User: The target is large ribosomal subunit protein uL5 from Solidesulfovibrio magneticus: MTRLEQIYAEKVAPELKKEFGYTSSMQIPRLSFVSLNMGLGEASNNNKLIEEAVVELTAIAGQKAVITRARKSIAAFKLREGMPVGCRVTLRRDRMWDYLDKLMNFALPRVRDFRGVPDRGFDGRGNFTLGIREHSIFPEINVDRVEHVKGMNVTIVTTATADKEGKMLLDLLGMPFKK

The starting minibinder is: QDDLKLAVYNMFQVAQDEKEERGLDIKALVKAARNAAIEAMGGDDDPELREEIESLFEKLLKAYEAEEAENQ

Predicted complex (target, then binder):
């Protein structure tokens, strides 16, 4: 059992049950998966940069990332169907827990002028998405070799039914929300 | 500008993919994705950029909703 999963089982889940008065262990909010996404932007026109983004996201995630491609052509966006637009990876179980531990405790503290994560990324059902301006906050990224600093977003999907429950789940796990 | 449009489309498409798994209204997922895009692209420090990101998400959402209406 990973460090963060053990903290969830021993401390977070009991505290959630106490705070919200759940009567069944099935009601206690859990993490389902974490989705990482990196938009390619300018890189979508350069195969070398696409490969670089995939390699970097794979290193950050600890799991092979895949290229996402546009589902349809949209002239206003200069998109053609099949055009690469990003890369993504979905993390579950131990890889999810290890990534979240790294995100909250090592990567987020390295954000320039970090003042906490805004809580505006909740979707009404306790799932949370945050944006990261510079992927180089992750230790797997060697800043001396990075030619292009890339933004990325992290979506944390939970079994919570309300944002208040999802926020307390993440807060107790160590997500450094803005005061 | 082309970089921004591609990045916004990517985040919108990811939100669409997650709609089926999470069973939520597309507007809620797009709002979360839009807020994350503003964070990831520096829109909190740049009001013009923020407004442009919001406009691009709105265009994609309107197109999505129009297509959904036709397919129902």
């Amino acid at each position: 059992m990973t460090r963060l999963e053990q903290i969830y089982a021993e401390k977070v889940a009991p505290e959630l049950k106490k705070e919200f008065g759940y009567t069944s262990s099935m009601q206690i909010p859990r993490l389902s998966f974490v989705s990482l996404n990196m938009g390619l932007g300018e890189a979508s026109n350069n195969n070398k940069l696409i490969e670089e983004a995939v390699v970097e996201l794979t290193a950050i995630a600890g799991q092979k990332a895949v290229i996402t491609r546009a589902r349809k052509s949209i002239a206003a966006f200069k998109l053609r169907e099949g055009m690469p637009v990003g890369c993504r990876v979905t993390l579950r179980r131990d890889r999810m827990w290890d990534y979240l531990d790294k995100l909250m405790n090592f990567a987020l503290p390295r954000v320039r002028d970090f003042r906490g994560v805004p809580d505006r990324g909740f979707d009404g059902r306790g799932n949370f998405t945050l944006g990261i301006r510079e992927h180089s906050i992750f230790p797997e990224i060697n800043v001396d070799r990075v030619e292009h600093v890339k933004g990325m977003n992290v979506t944390i999907v939970t079994t919570a039914t309300a944002d208040k429950e999802g926020k307390m789940l993440l807060d107790l796990l160590g997500m450094p929300f803005k005061k | 500008q082309d970089d921004l449009k591609l990045a916004v489309y990517n985040m919108f498409q990811v939100a669409q993919d997650e709609k089926e798994e999470r069973g939520l209204d597309i507007k809620a997922l797009v709002k979360a994705a839009r807020n994350a895009a503003i964070e990831a692209m520096g829109g909190d420090d740049d009001p013009e950029l923020r407004e442009e990101i919001e406009s691009l998400f709105e265009k994609l959402l309107k197109a999505y909703e129009a297509e959904e209406a036709e397919n129902q």

Expert: Every structure and effect here is a computer prediction, with no laboratory measurement behind it.

User: If we change the binder's aspartate 3 to threonine and arginine 22 to histidine, does it hold the target any differently?

Expert: Yes, its predicted hold weakens, so the starting design remains the template, the best so far. Thr3 removes a like-charge pairing with target Glu42. However, His22 rests against target Phe33, giving up arginine's salt bridge to Asp123 and contact with Val157, which may be the greater cost.

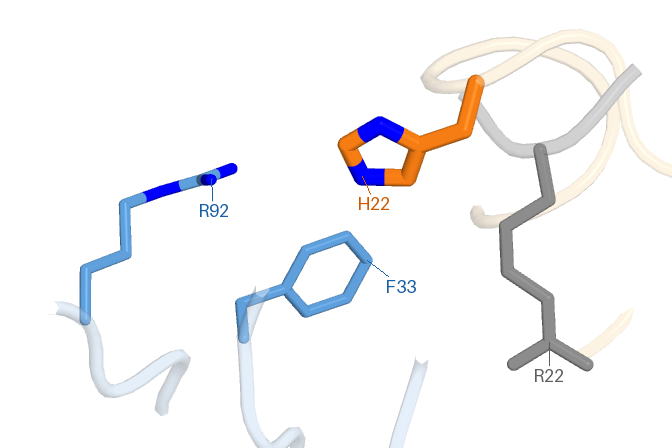
Arginine 22 to histidine near target Phe33 and Arg92, with the old side chain overlaid in gray, the new in orange and target residues in blue. Here and below, any dashes link polar atoms that lie close in one sampled model; the discussion ignores those that don't recur across predictions.

User: Are alanine 37 to glutamine and lysine 59 to glutamine expected to enhance or reduce affinity?

Expert: They are expected to enhance it, and this mutant becomes the template. Ala37 has no lasting contact, whereas glutamine's longer side chain hydrogen-bonds to target Asn153. That plausibly explains the gain, since binder position 59 only grazes target Phe77 either way, but neither replacement is tested alone.

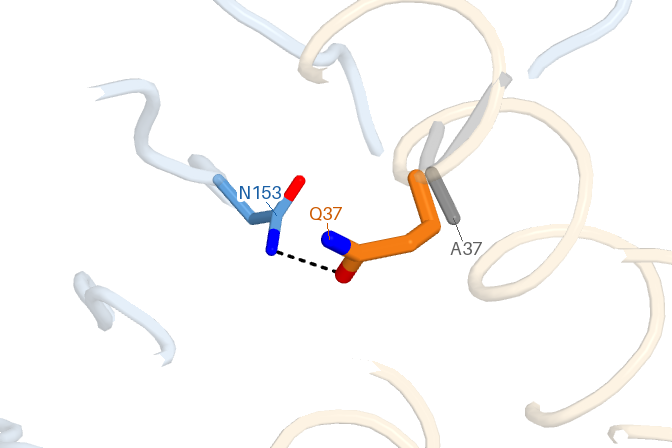
Alanine 37 to glutamine, beside target Asn153.

User: What affinity change is expected from aspartate 3 to alanine, leucine 6 to isoleucine and asparagine 35 to tyrosine?

Expert: None to speak of, so the template stays. Ala3 keeps target Gly41 but sheds both the repulsion and the hydrogen bond with Glu42. Ile6 trades target Leu79 for Val85, and Tyr35 lies against target Arg120 without asparagine's bond to its backbone. These exchanges may roughly cancel.

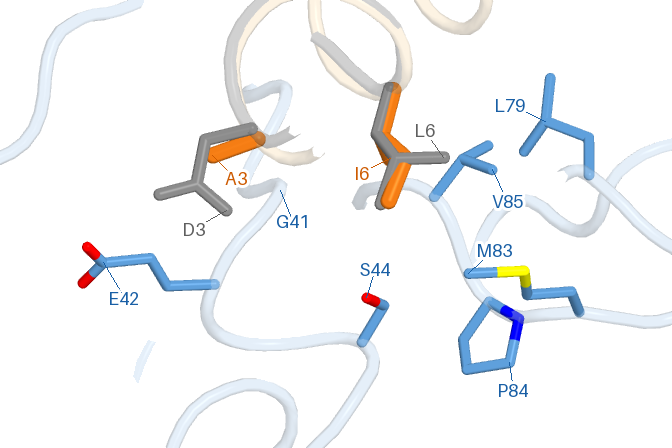
Leucine 6 to isoleucine and aspartate 3 to alanine, near target Gly41, Glu42, Leu79 and Val85.

User: Does the hold change with valine 14 to glutamine, aspartate 25 to glutamate, alanine 28 to asparagine and glutamate 39 to aspartate?

Expert: Yes, it is predicted to loosen, and the mutant is dropped. Gln14 adds hydrogen bonds to target Ser35 and Asn37, while binder positions 25 and 28 remain peripheral. Asp39 still pairs with target Arg120 but loses the bond to Gly131's backbone, so its shorter reach is a possible cause.

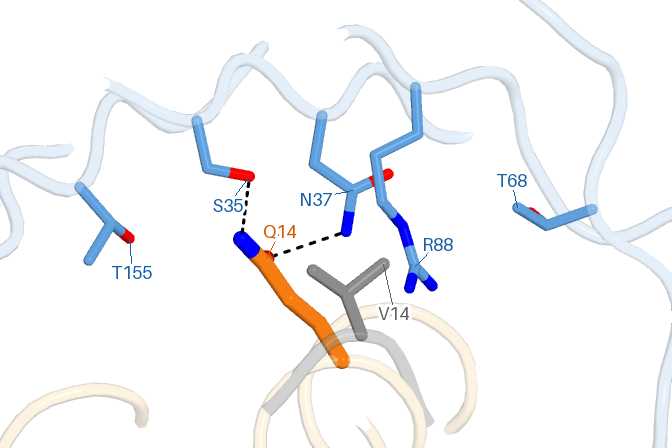
Valine 14 to glutamine, near target Ser35, Asn37 and Arg88.

User: Should aspartate 3 to leucine with asparagine 35 to glutamate raise or lower affinity?

Expert: Predicted affinity falls sharply, so the template stands. Leu3 loses the hydrogen bond to target Glu42's backbone, and nearby, binder Asp2 loses its salt bridge to target Lys78 and binder Leu6 leaves target Met83. This disturbance of the first helix may outweigh Glu35's new salt bridge with target Arg120.

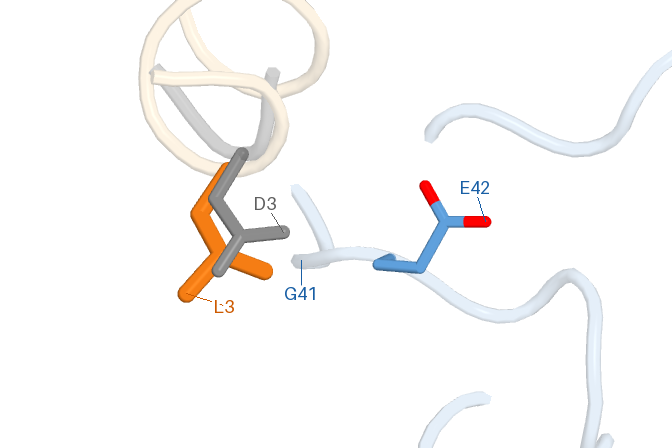
Aspartate 3 to leucine, beside target Gly41 and Glu42.

User: What is the expected change for aspartate 3 to alanine, leucine 6 to isoleucine and alanine 36 to glycine?

Expert: A slight increase in predicted affinity, making this the template. Ala3 and Ile6 repeat their earlier contacts. Gly36 only brushes target Thr129 and Leu130, where alanine sits snugly, while binder Gln37 gains a backbone hydrogen bond to target Asn153. Removing the methyl group may let the second helix settle closer.

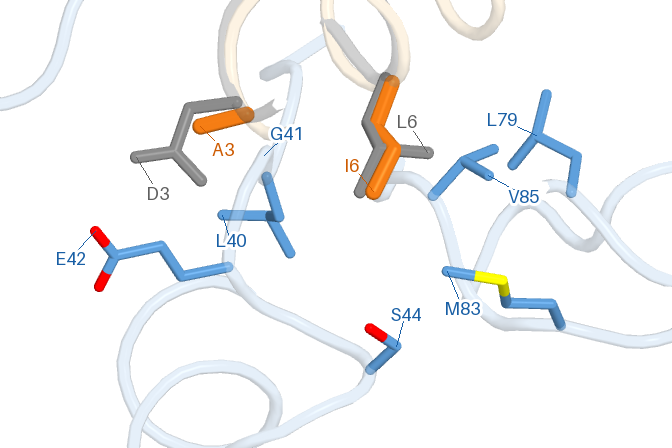
Leucine 6 to isoleucine and aspartate 3 to alanine, near target Gly41, Met83 and Val85.

User: With leucine 29 to valine and alanine 63 to glutamate, does the binder hold on differently?

Expert: Yes, it is predicted to hold better, and both replacements carry forward. Val29 gives up only a faint contact with target Asp123. Glu63 forms a salt bridge with target Lys72 where alanine has no partner, the likelier source of the gain.

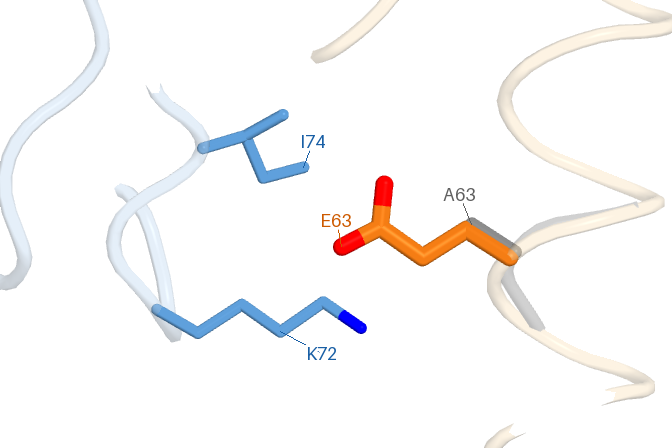
Alanine 63 to glutamate, near target Lys72 and Ile74.

User: Would glutamine 1 to asparagine, asparagine 10 to aspartate, alanine 28 to leucine and aspartate 45 to glutamate enhance or reduce affinity?

Expert: They are expected to do neither, leaving the template unchanged. Asp10 preserves the hydrogen bonds to target Asn37 and Thr68, and Glu45 the salt bridge to target Arg133. Leu28 meets target Asp123 more fully and Asn1 loses a marginal contact, apparently to little net effect.

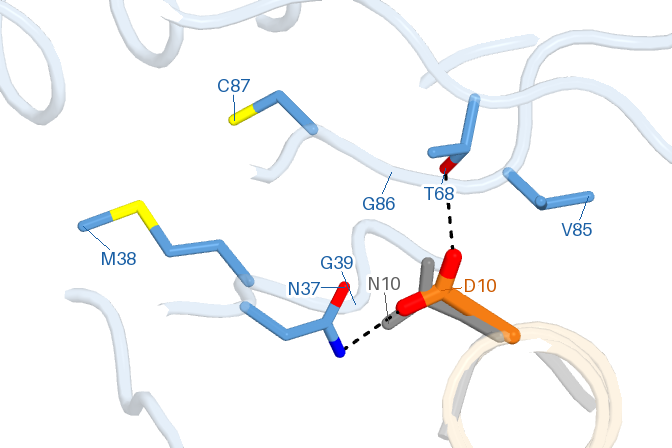
Asparagine 10 to aspartate, among target Asn37, Gly39, Thr68 and Val85.

User: How is affinity expected to change with isoleucine 6 to leucine and aspartate 44 to glutamate?

Expert: Hardly at all, and neither is kept. Leu6 regains target Leu79 at the expense of Val85, and Glu44 maintains the salt bridge with target Arg120. Both sites seem to tolerate a different shape with the same chemistry.

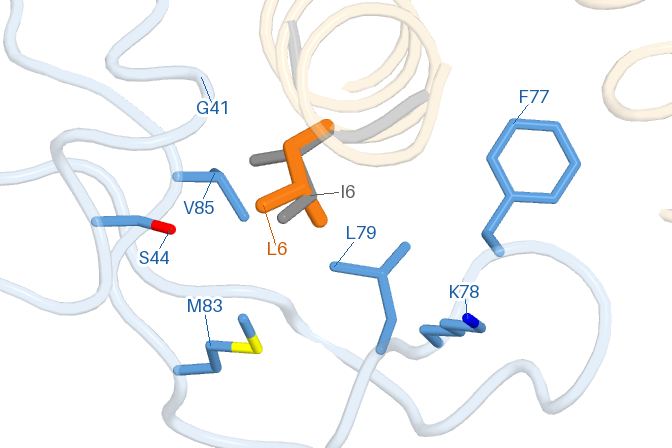
Isoleucine 6 to leucine, among target Gly41, Leu79, Met83 and Val85.

User: Do lysine 5 to valine, asparagine 35 to tryptophan and aspartate 44 to tyrosine alter the hold?

Expert: Yes, the modelled hold is weaker, so the template stays. Val5 still touches target Phe77 but lacks lysine's hydrogen bond to Ala76's backbone. Trp35 and Tyr44 both contact target Arg120, yet its salt bridges to binder positions 39 and 44 disappear. Aromatic packing may be a poor substitute for that charge pairing.

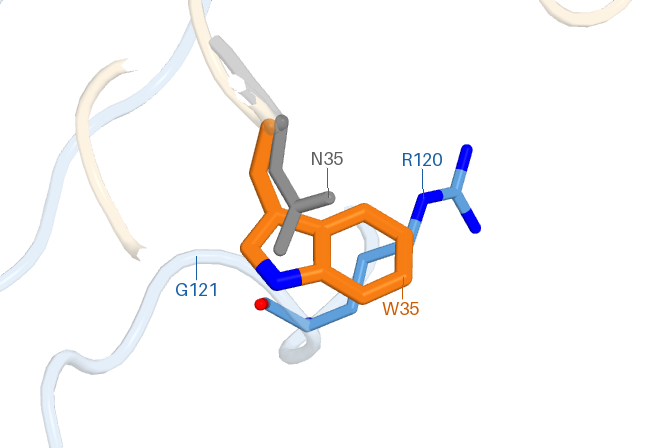
Asparagine 35 to tryptophan, beside target Arg120 and Gly121.

User: Is combining alanine 3 to threonine, alanine 7 to glutamine, glutamine 16 to glutamate and aspartate 17 to glutamine enhancing or reducing?

Expert: Neither, by prediction, so the mutant is set aside. Gln17 loses aspartate's salt bridges to target Arg71 and Arg88, but binder Glu16 and Glu18 take them over, which may compensate. Thr3 adds a bond to target Glu42's backbone and Gln7 reaches target Gly41, without evident benefit.

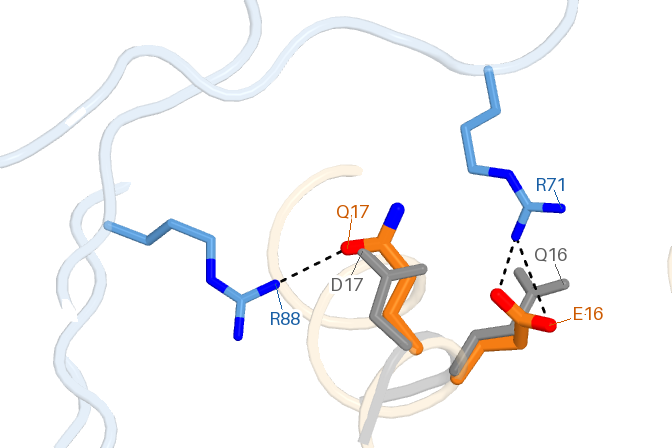
Aspartate 17 to glutamine and glutamine 16 to glutamate, near target Arg71 and Arg88.

User: What is the expected affinity change for leucine 24 to glycine with asparagine 35 to tyrosine?

Expert: A slight increase, giving a new template. Gly24 largely gives up leucine's contacts with target Asp123 and Arg125, while Tyr35 leans on target Arg120 instead of bonding to its backbone. The contacts don't clearly explain the gain, though glycine might relax the binder's loop.

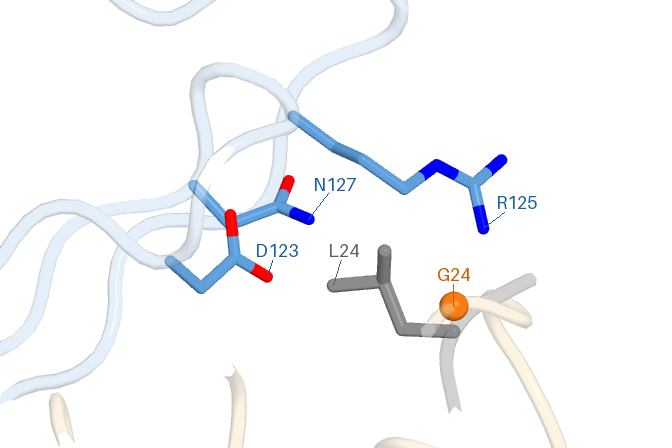
Leucine 24 to glycine, near target Asp123, Arg125 and Asn127.

User: Is the hold any different with isoleucine 6 to methionine, asparagine 10 to serine and glutamate 21 to arginine?

Expert: Yes, it is predicted to slip slightly, and the template remains. Met6 exchanges target Val85 for Leu79, and Ser10 keeps the bond to target Asn37 but loses Gly39. Arg21 turns a salt bridge with target Arg92 into a meeting of positive charges, a plausible penalty.

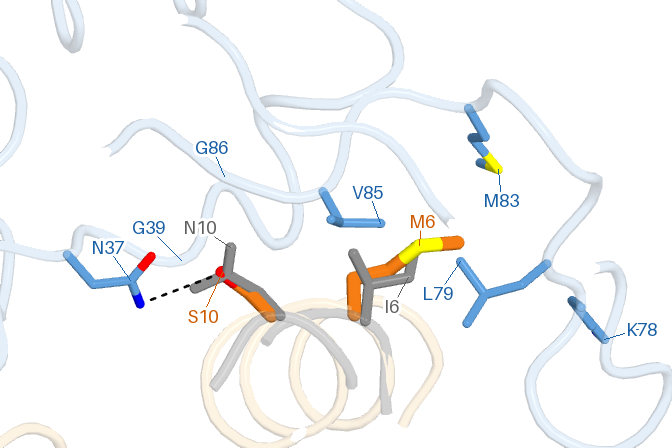
Isoleucine 6 to methionine and asparagine 10 to serine, near target Asn37, Gly39, Leu79 and Val85.

User: Should alanine 7 to isoleucine, glutamate 18 to leucine, lysine 19 to tyrosine and valine 29 to isoleucine strengthen or weaken binding?

Expert: They are expected to strengthen it slightly, and all join the template. Ile7 covers target Gly41 as well as Gly39, Leu18 leaves target Ser35 and Thr155 for hydrophobic Val157, and Ile29 sits more firmly against target Asp123. Binder position 19 stays out of contact. The added packing may help collectively.

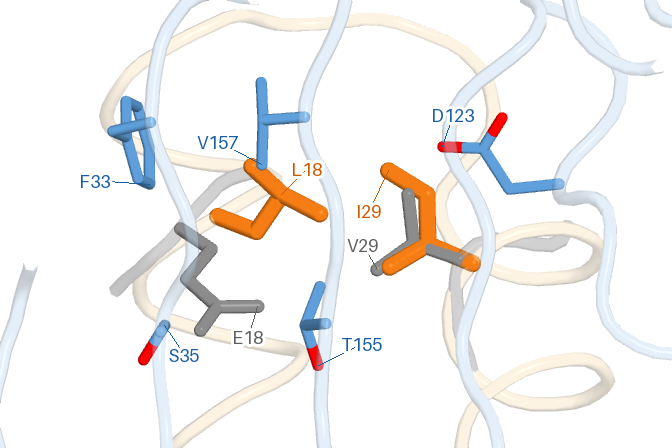
Glutamate 18 to leucine and valine 29 to isoleucine, near target Ser35, Asp123, Thr155 and Val157.

User: What change in affinity is expected from glycine 42 to aspartate and leucine 60 to isoleucine?

Expert: Essentially none, so neither is adopted. Ile60 meets target Phe77 as leucine does. Asp42 adds a salt bridge to target Arg133, which binder Asp45 already engages, perhaps leaving little to gain.

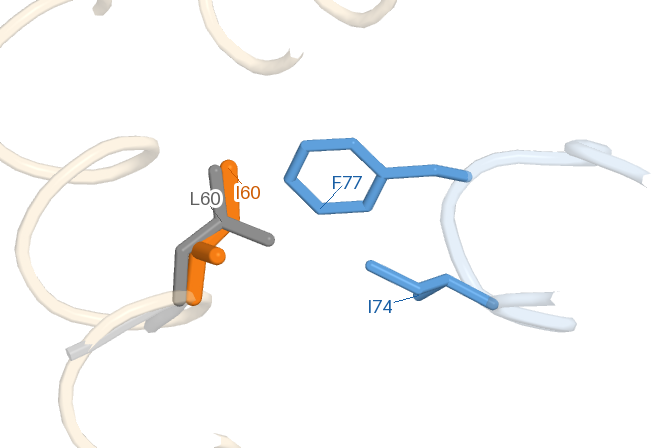
Leucine 60 to isoleucine, near target Ile74 and Phe77.

User: Which design comes out best overall?

Expert: The current template, predicted to bind far better than the start: QDALKIIVYNMFQVAQDLYEERGGDIKAIVKAARYGQIEAMGGDDDPELREEIESLFEQLLKEYEAEEAENQ

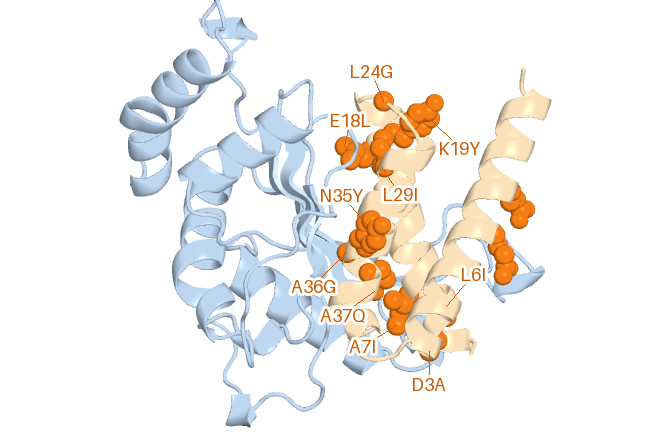
The final complex, with the target pale blue, the binder pale orange and side chains that differ from the start as orange spheres.

User: What does this target want from a binder?

Expert: On the first helix, the predictions favor hydrophobic side chains at 6 and 7, against the target's Gly39, Gly41, Met83 and Val85, with Tyr9 covering target Ile74 and Leu79. Binder positions 5, 10 and 13 supply hydrogen bonds, acidic residues around 17 meet target Arg71 and Arg88, and Arg22 reaches target Val157. Binder Tyr9 and Gln13 are never varied, so their importance is inferred from contacts alone.

Further along, the predictions favor a tiny residue at 36, glutamine at 37 for target Asn153, and glutamate at 39 plus an acid at 44 for target Arg120. The third helix offers aliphatic residues at 56 and 60 to target Phe77 and negative charge to target Lys72, although binder Glu67 rather than Glu63 makes that bridge in the final model.

They disfavor mutants that shorten binder Glu39, strip target Arg120 of its salt bridges, put positive charge beside target Arg92, or combine binder Leu3 with Glu35 or Thr3 with His22. Because every mutant carries several replacements, these single-position preferences remain inferences.